Scientist: The target is a K-box domain-containing protein from Andropogoneae.

Target sequence: MNEIIDKYNTHSKNLGKTEQPSLDLNLEHSKYANLNEQLAEASLRLRQMRGEELEGLNVEELQQLEKNLESGLHRVLQTKDQQFLEQINDLERKWRSFFLHRNYRR

Starting minibinder: SAEIARLDREIGRLAHELESINLIVRIRIKAYALALVSGPDDEETERHKRDLLESIDRGGEEFQRVNEEYNRVVRERNA

Modelled complex:
């Protein structure tokens, strides 16, 4: 969060001195409004990465979210103990088995 | 016929719903895995992991209900 705000402030320092004060205030107001929107979007994405607030996403959005989460998880798992890998694989295997056998119940 | 077309549309709707539930459950499993391997040792993280497992279980129940309806409509369509 703070890194994004700092980068934005650095770019704003290059605005010329010749601008009127009212225009400067409007530009500053617009920058804060844009930053608030970016923060809200980032917060939502973080909650979705935690498995929250998924109900409004369509299949394509869910597929992309799973792909992103898988990439992040893969990076973390490269540095973790084998026992965590077994626990995660067991859970995924159980779900996959449940899903693959859905037609046998009919 | 108009009845068969209605049933085919319902089958498509239910199949789409099943795929959505599948993806949501898979996402929550991966979120659980991430919390397990990289989350801090605190009460909030333990609660979050517990909530995810409960949500995965509810997802399985919902999947079963929708799948039973899907199979019922397929049988009706093929009757």
């Amino acid at each position: 969060m703070n890194e994004i705000i700092d980068k934005y402030n650095t770019h704003s320092k290059n605005l010329g001195k010749t601008e009127q004060p009212s225009l400067d205030l409007n530009l500053e107001h617009s920058k804060y409004a844009n930053l608030n929107e970016q923060l809200a979007e980032a917060s939502l994405r973080l909650r979705q990465m935690r498995g929250e607030e998924l109900e409004g996403l369509n299949v394509e959005e869910l597929q992309q979210l799973e792909k992103n989460l898988e990439s992040g998880l893969h990076r973390v798992l490269q540095t973790k103990d084998q026992q965590f890998l077994e626990q995660i694989n067991d859970l995924e295997r159980k779900w996959r088995s449940f899903f693959l056998h859905r037609n046998y119940r009919r | 016929s108009a009845e068969i077309a209605r049933l085919d549309r319902e089958i498509g709707r239910l199949a789409h719903e099943l795929e959505s539930i599948n993806l949501i459950v898979r996402i929550r499993i991966k979120a659980y895995a991430l919390a397990l391997v990289s989350g801090p040792d605190d009460e909030e993280t333990e609660r979050h992991k517990r909530d995810l497992l409960e949500s995965i279980d509810r997802g399985g129940e919902e999947f079963q209900r929708v799948n039973e309806e899907y199979n019922r409509v397929v049988r009706e369509r093929n009757a």

All structures and outcomes here are computed predictions, untested by experiment.

What do the binder mutations A33W, V37S and F63Q do in the first trial?

Colleague: They are expected to hurt badly. A33 originally touches target L73 and I88, V37 meets target V76, L77 and F84, and F63 lies against an aromatic patch around target W95. The variant cannot be placed reliably. Crowding or lost hydrophobic contact could be responsible, but no mutation is isolated.

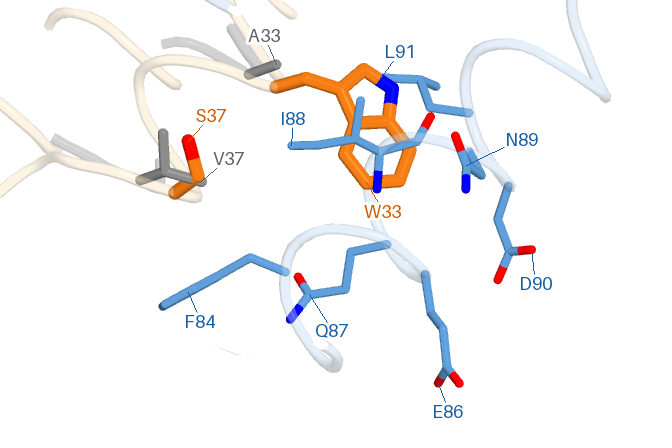
V37S and A33W on the earlier pose near target F84, Q87 and I88, with old side chains gray, new ones orange and target residues blue. Each close-up shows one of several predicted models, with close polar atoms joined by dashes; some don't hold up in repeat predictions, and the text doesn't count them.

Scientist: What about L23Q, L36F and N71A?

Colleague: This trial is also expected to hurt greatly, and its pose is uncertain. L23 normally rests against target V59, L62 and Q63, and L36 against target F84 and Q87, while N71 has no steady partner. Polar glutamine may suit the first patch poorly, though the larger ring at 36 could also interfere.

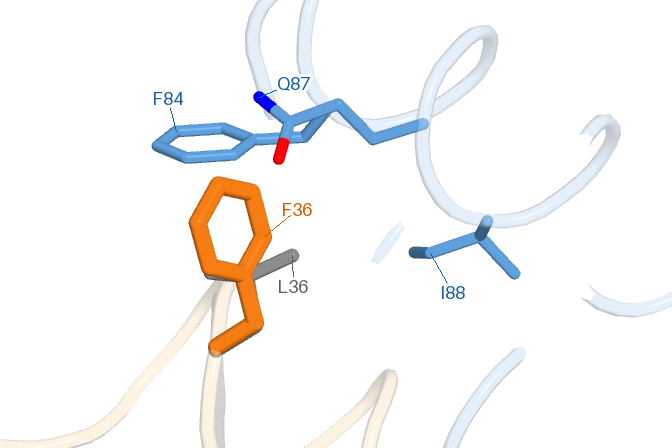
L36F on the earlier pose, with target F84, Q87 and I88.

Scientist: And R26E alone?

Colleague: It is expected to hurt severely. R26 forms a salt bridge with target E66 and touches target W95. No dependable pose emerges with glutamate, plausibly because it puts two negative charges side by side.

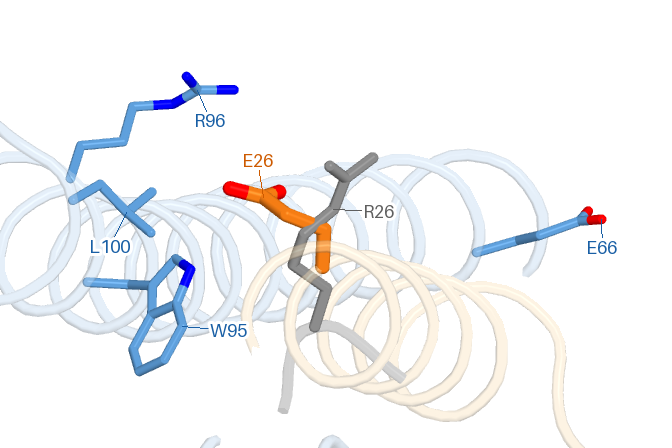
R26E with target E66, W95 and R96.

Scientist: How do L23E, I24L and S38N fare?

Colleague: Together they are expected to hurt a great deal. L23 and I24 cover a hydrophobic patch including target L54, V59 and L62, whereas S38 only grazes target V76. The new contacts are uncertain, but burying a charge at 23 is a likely cost.

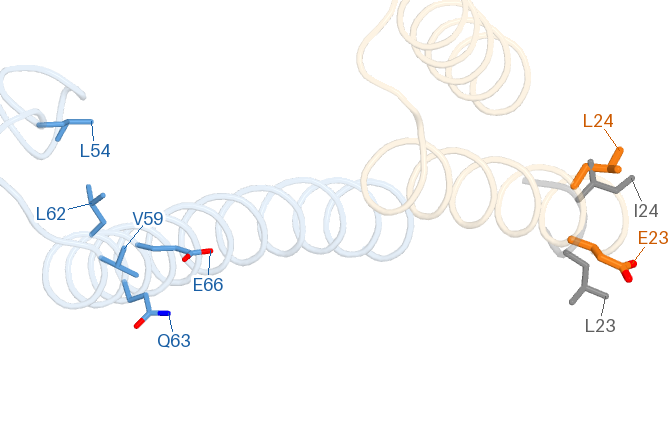
L23E and I24L with target L54, V59, L62 and Q63.

Scientist: What does R28H do?

Colleague: Little change is expected, so the starting design remains the current lead. Histidine keeps the hydrogen bond to the backbone of target G51 and the contact with target L54. It loses the salt bridge to target E55, suggesting that this pairing contributes little.

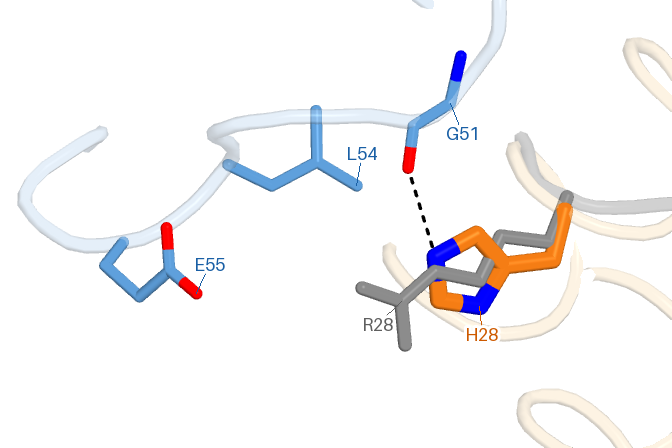
R28H with target G51, L54 and E55.

Scientist: And I24L, S38E and F63Y?

Colleague: The combination is expected to be neutral and is not kept. L24 still meets target L54 and L62, and E38 makes fuller contact with target V76. Y63 retains target W95 but loses target F98, F99 and R102. Gains and losses may cancel.

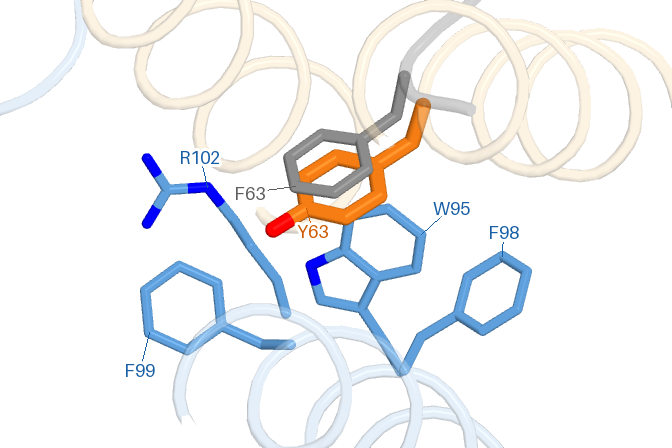
F63Y with target W95, F98, F99 and R102.

Scientist: What happens with N22D, V25H and A33L?

Colleague: They are expected to help, and all three enter the current lead. Positions 22 and 25 lose their contacts around target W95, while L33 keeps target L73 but loses target I88. Those losses do not explain the gain. However, the pose shifts, and binder H48 adds hydrogen bonds to target R50 and E52, which may contribute.

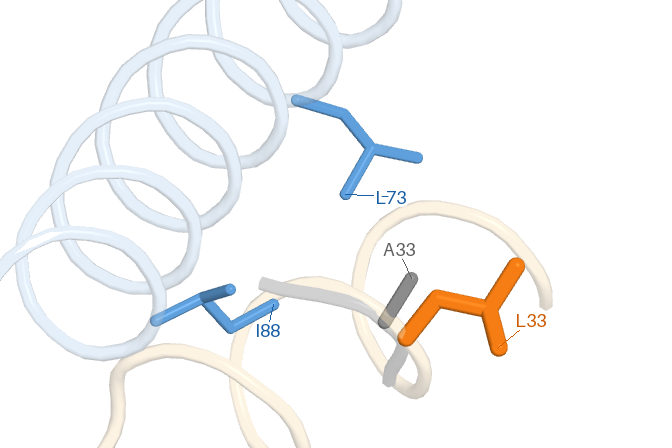
A33L with target L73 and I88.

Scientist: On that design, what about A31D?

Colleague: That is expected to hurt sharply, leaving no reliable placement. A31 sits against target R50. Aspartate might seem a natural partner for arginine, but the site may be too tight or buried for a charged group.

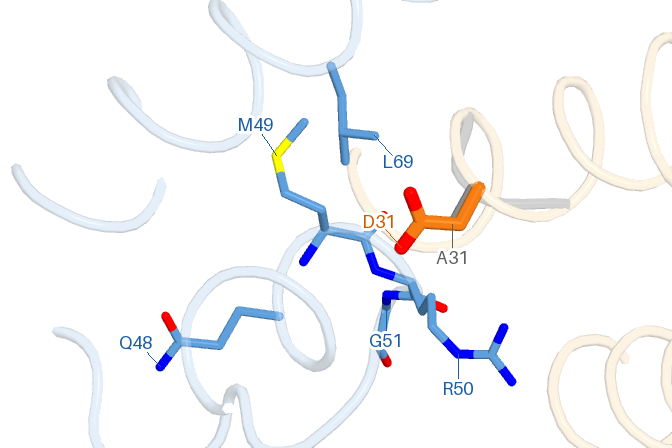
A31D on the earlier pose, with target M49, R50, G51 and L69.

Scientist: And H48Q?

Colleague: No real difference is expected, and H48 stays. Glutamine preserves the hydrogen bonds to target R50, including the one to its backbone, but gives up target E52. That contact therefore looks dispensable.

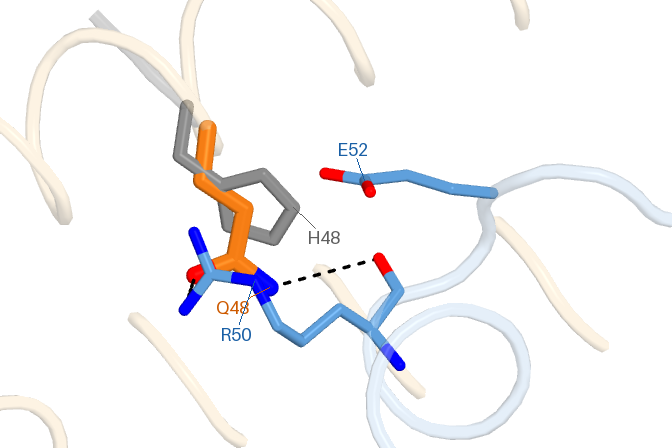
H48Q with target R50 and E52.

Scientist: How does L33V compare?

Colleague: It is expected neither to help nor to hurt, so leucine remains. The shorter valine still reaches target L73, which may suffice in this pose, although binder I27 and S38 lose their contacts with target L69 and V76, respectively.

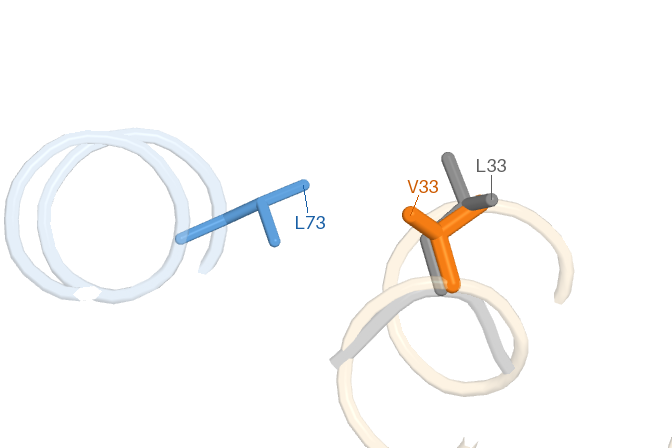
L33V with target L73.

Scientist: What about E19R, V37A and H48Y?

Colleague: This set is expected to help and becomes the current lead. R19 keeps the contact with target V59. Y48 keeps the hydrogen bond to the backbone of target R50 but loses target E52. The pose shifts, and where V37 only skims the target, A37 touches target F84 and makes a backbone hydrogen bond to target K80. A smaller residue may let the helix settle closer, though the credit cannot be separated. The gain comes despite lost salt bridges from binder R26 and E44 to target E66 and R50, respectively.

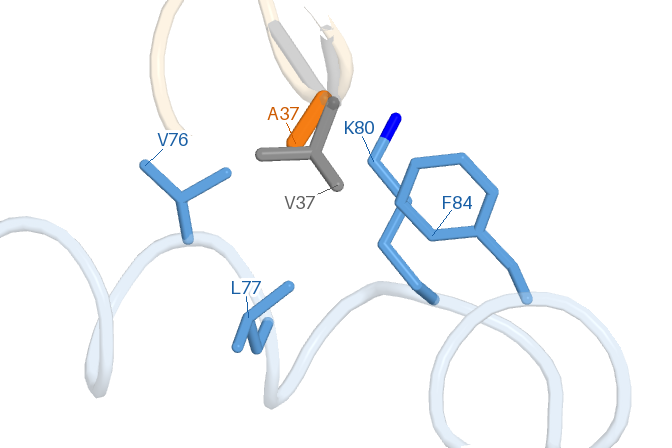
V37A with target V76, L77, K80 and F84, the old binder laid onto the new pose.

Scientist: From there, what do L34R, A37Q and E68D do?

Colleague: They are expected to hurt heavily, with no trustworthy pose. L34 lies against target L73 and V76, an unpromising place for arginine's charge. Glutamine at 37 may crowd target K80 and F84, and shortening E68 could disturb its salt bridge to target R106.

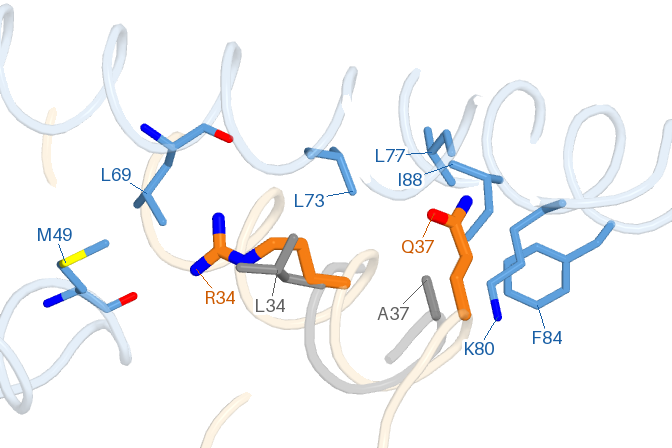
L34R and A37Q on the earlier pose, with target L73, L77, K80 and F84.

Scientist: And D22V, K30F and S38F?

Colleague: These are expected to hurt greatly. F30 keeps lysine's contacts with target E66, L69, E70 and L73 but cannot form its salt bridges to target E66 and E92. V22 loses target F99, while F38 still touches target V76. Removing a positive charge from acidic surroundings is a plausible cause, although binder R28 and L33 also lose contacts.

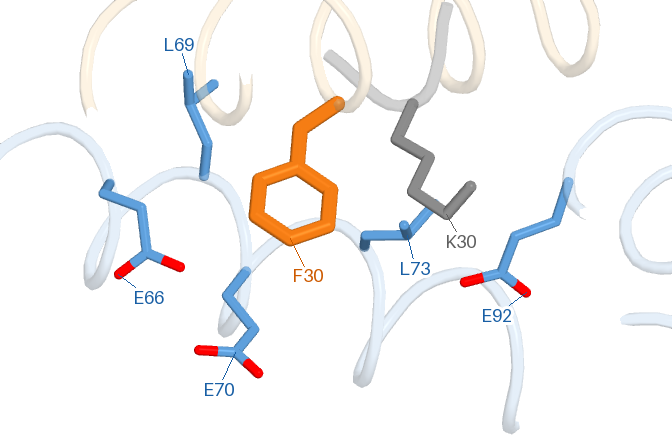
K30F with target E66, L69, E70, L73 and E92.

Scientist: What comes of I24L, K30A and A37N?

Colleague: The trial is expected to hurt badly, and the binder's placement becomes uncertain. Alanine lacks both the charge and the long carbon chain that K30 offers target E66 and its neighbors. Asparagine may fit poorly beside target F84. I24L is less suspect, having appeared in a neutral trial.

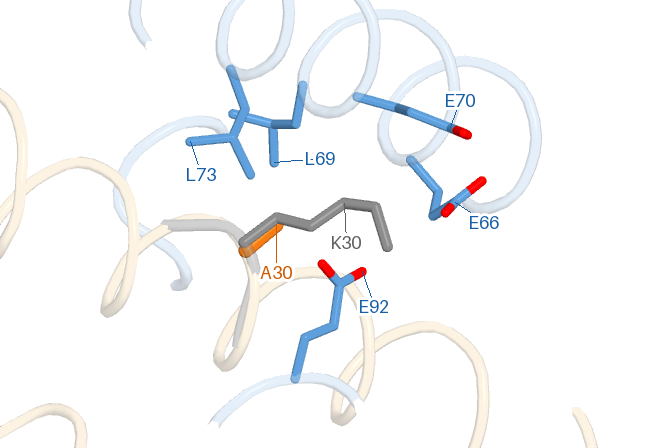
K30A on the earlier pose, with target E66, L69, E70, L73 and E92.

Scientist: How about Q64E?

Colleague: It is expected to leave things much as they are and is not carried forward. Binder Q64 only brushes target R102 and R106, and glutamate finds no steady partner. Nearby opposite charges do not guarantee a salt bridge.

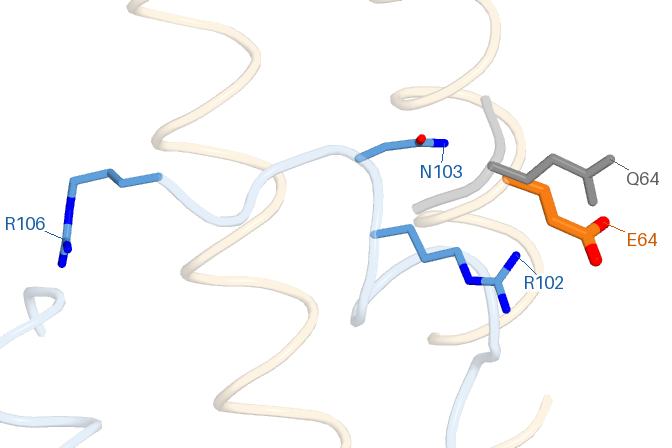
Q64E with target R102, N103 and R106.

Scientist: And L23S, Y32F and Q64Y?

Colleague: They are expected to hurt severely, with no convincing pose. Y32 touches target W95, and phenylalanine keeps an aromatic ring, while position 64 is peripheral. Suspicion falls on serine, probably too small and polar to replace leucine against target V59 and L62, but L23 is never mutated alone.

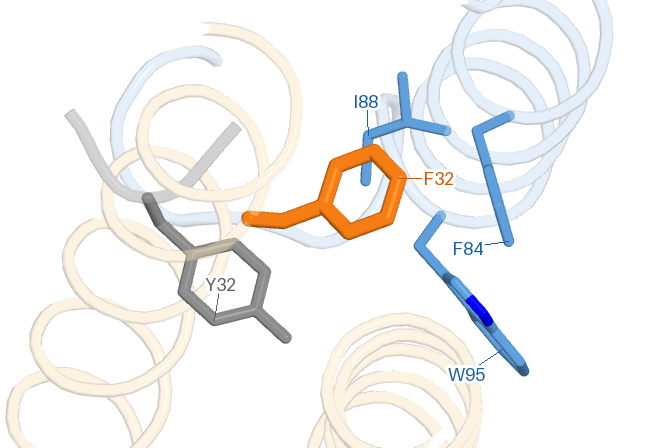
Y32F with target F84, I88 and W95.

Scientist: What does L33I do?

Colleague: It is expected to help and joins the current lead. Isoleucine keeps leucine's contacts with target L73, I88 and E92 and loses target L91. Branching nearer the backbone may fit better, but the contacts alone do not explain the gain.

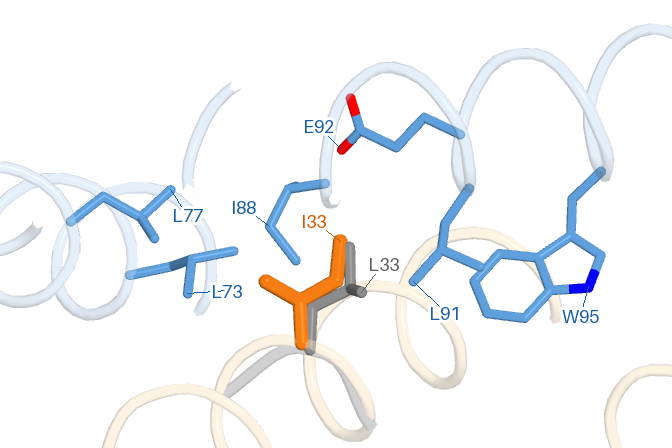
L33I with target L73, I88, L91 and E92.

Scientist: Which design is best overall?

Colleague: That last one, which is predicted to be far better than the start. It carries E19R, N22D, V25H, A33I, V37A and H48Y.

Final sequence: SAEIARLDREIGRLAHELRSIDLIHRIRIKAYILALASGPDDEETERYKRDLLESIDRGGEEFQRVNEEYNRVVRERNA

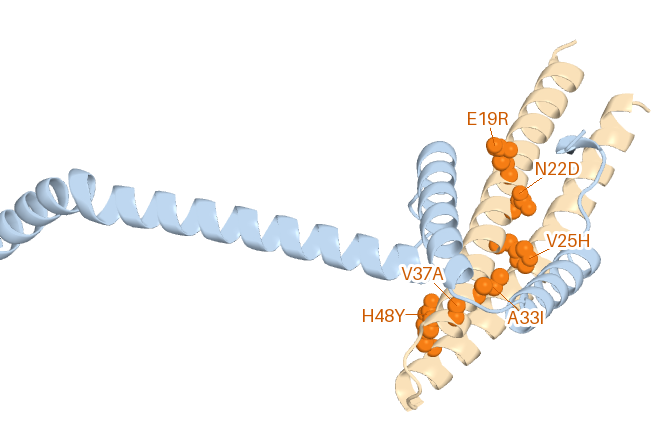
The final complex, with the target pale blue, the binder pale orange and side chains that differ from the start as orange spheres.

Scientist: So what does this target want from a binder?

Colleague: The predictions favor a hydrophobic face on the binder's first helix. L23, I24 and I27 cover the patch around target L62, I33 and L34 meet target L73, and I29 and Y32 meet target W95. Isoleucine beats leucine at 33. Alanine is favored over aspartate at 31 and appears to suit 37, while lysine at 30 appears to suit target E66, though the evidence at 30 and 37 comes from combined mutations. Binder positions 28 and 48 tolerate the alternatives that still hydrogen-bond to the target backbone at G51 and R50.

The predictions argue most directly against acidic residues at binder positions 26 and 31. More tentatively, they disfavor polar or charged replacements at 23, 34 and 37, tryptophan at 33, and giving up the lysine at 30.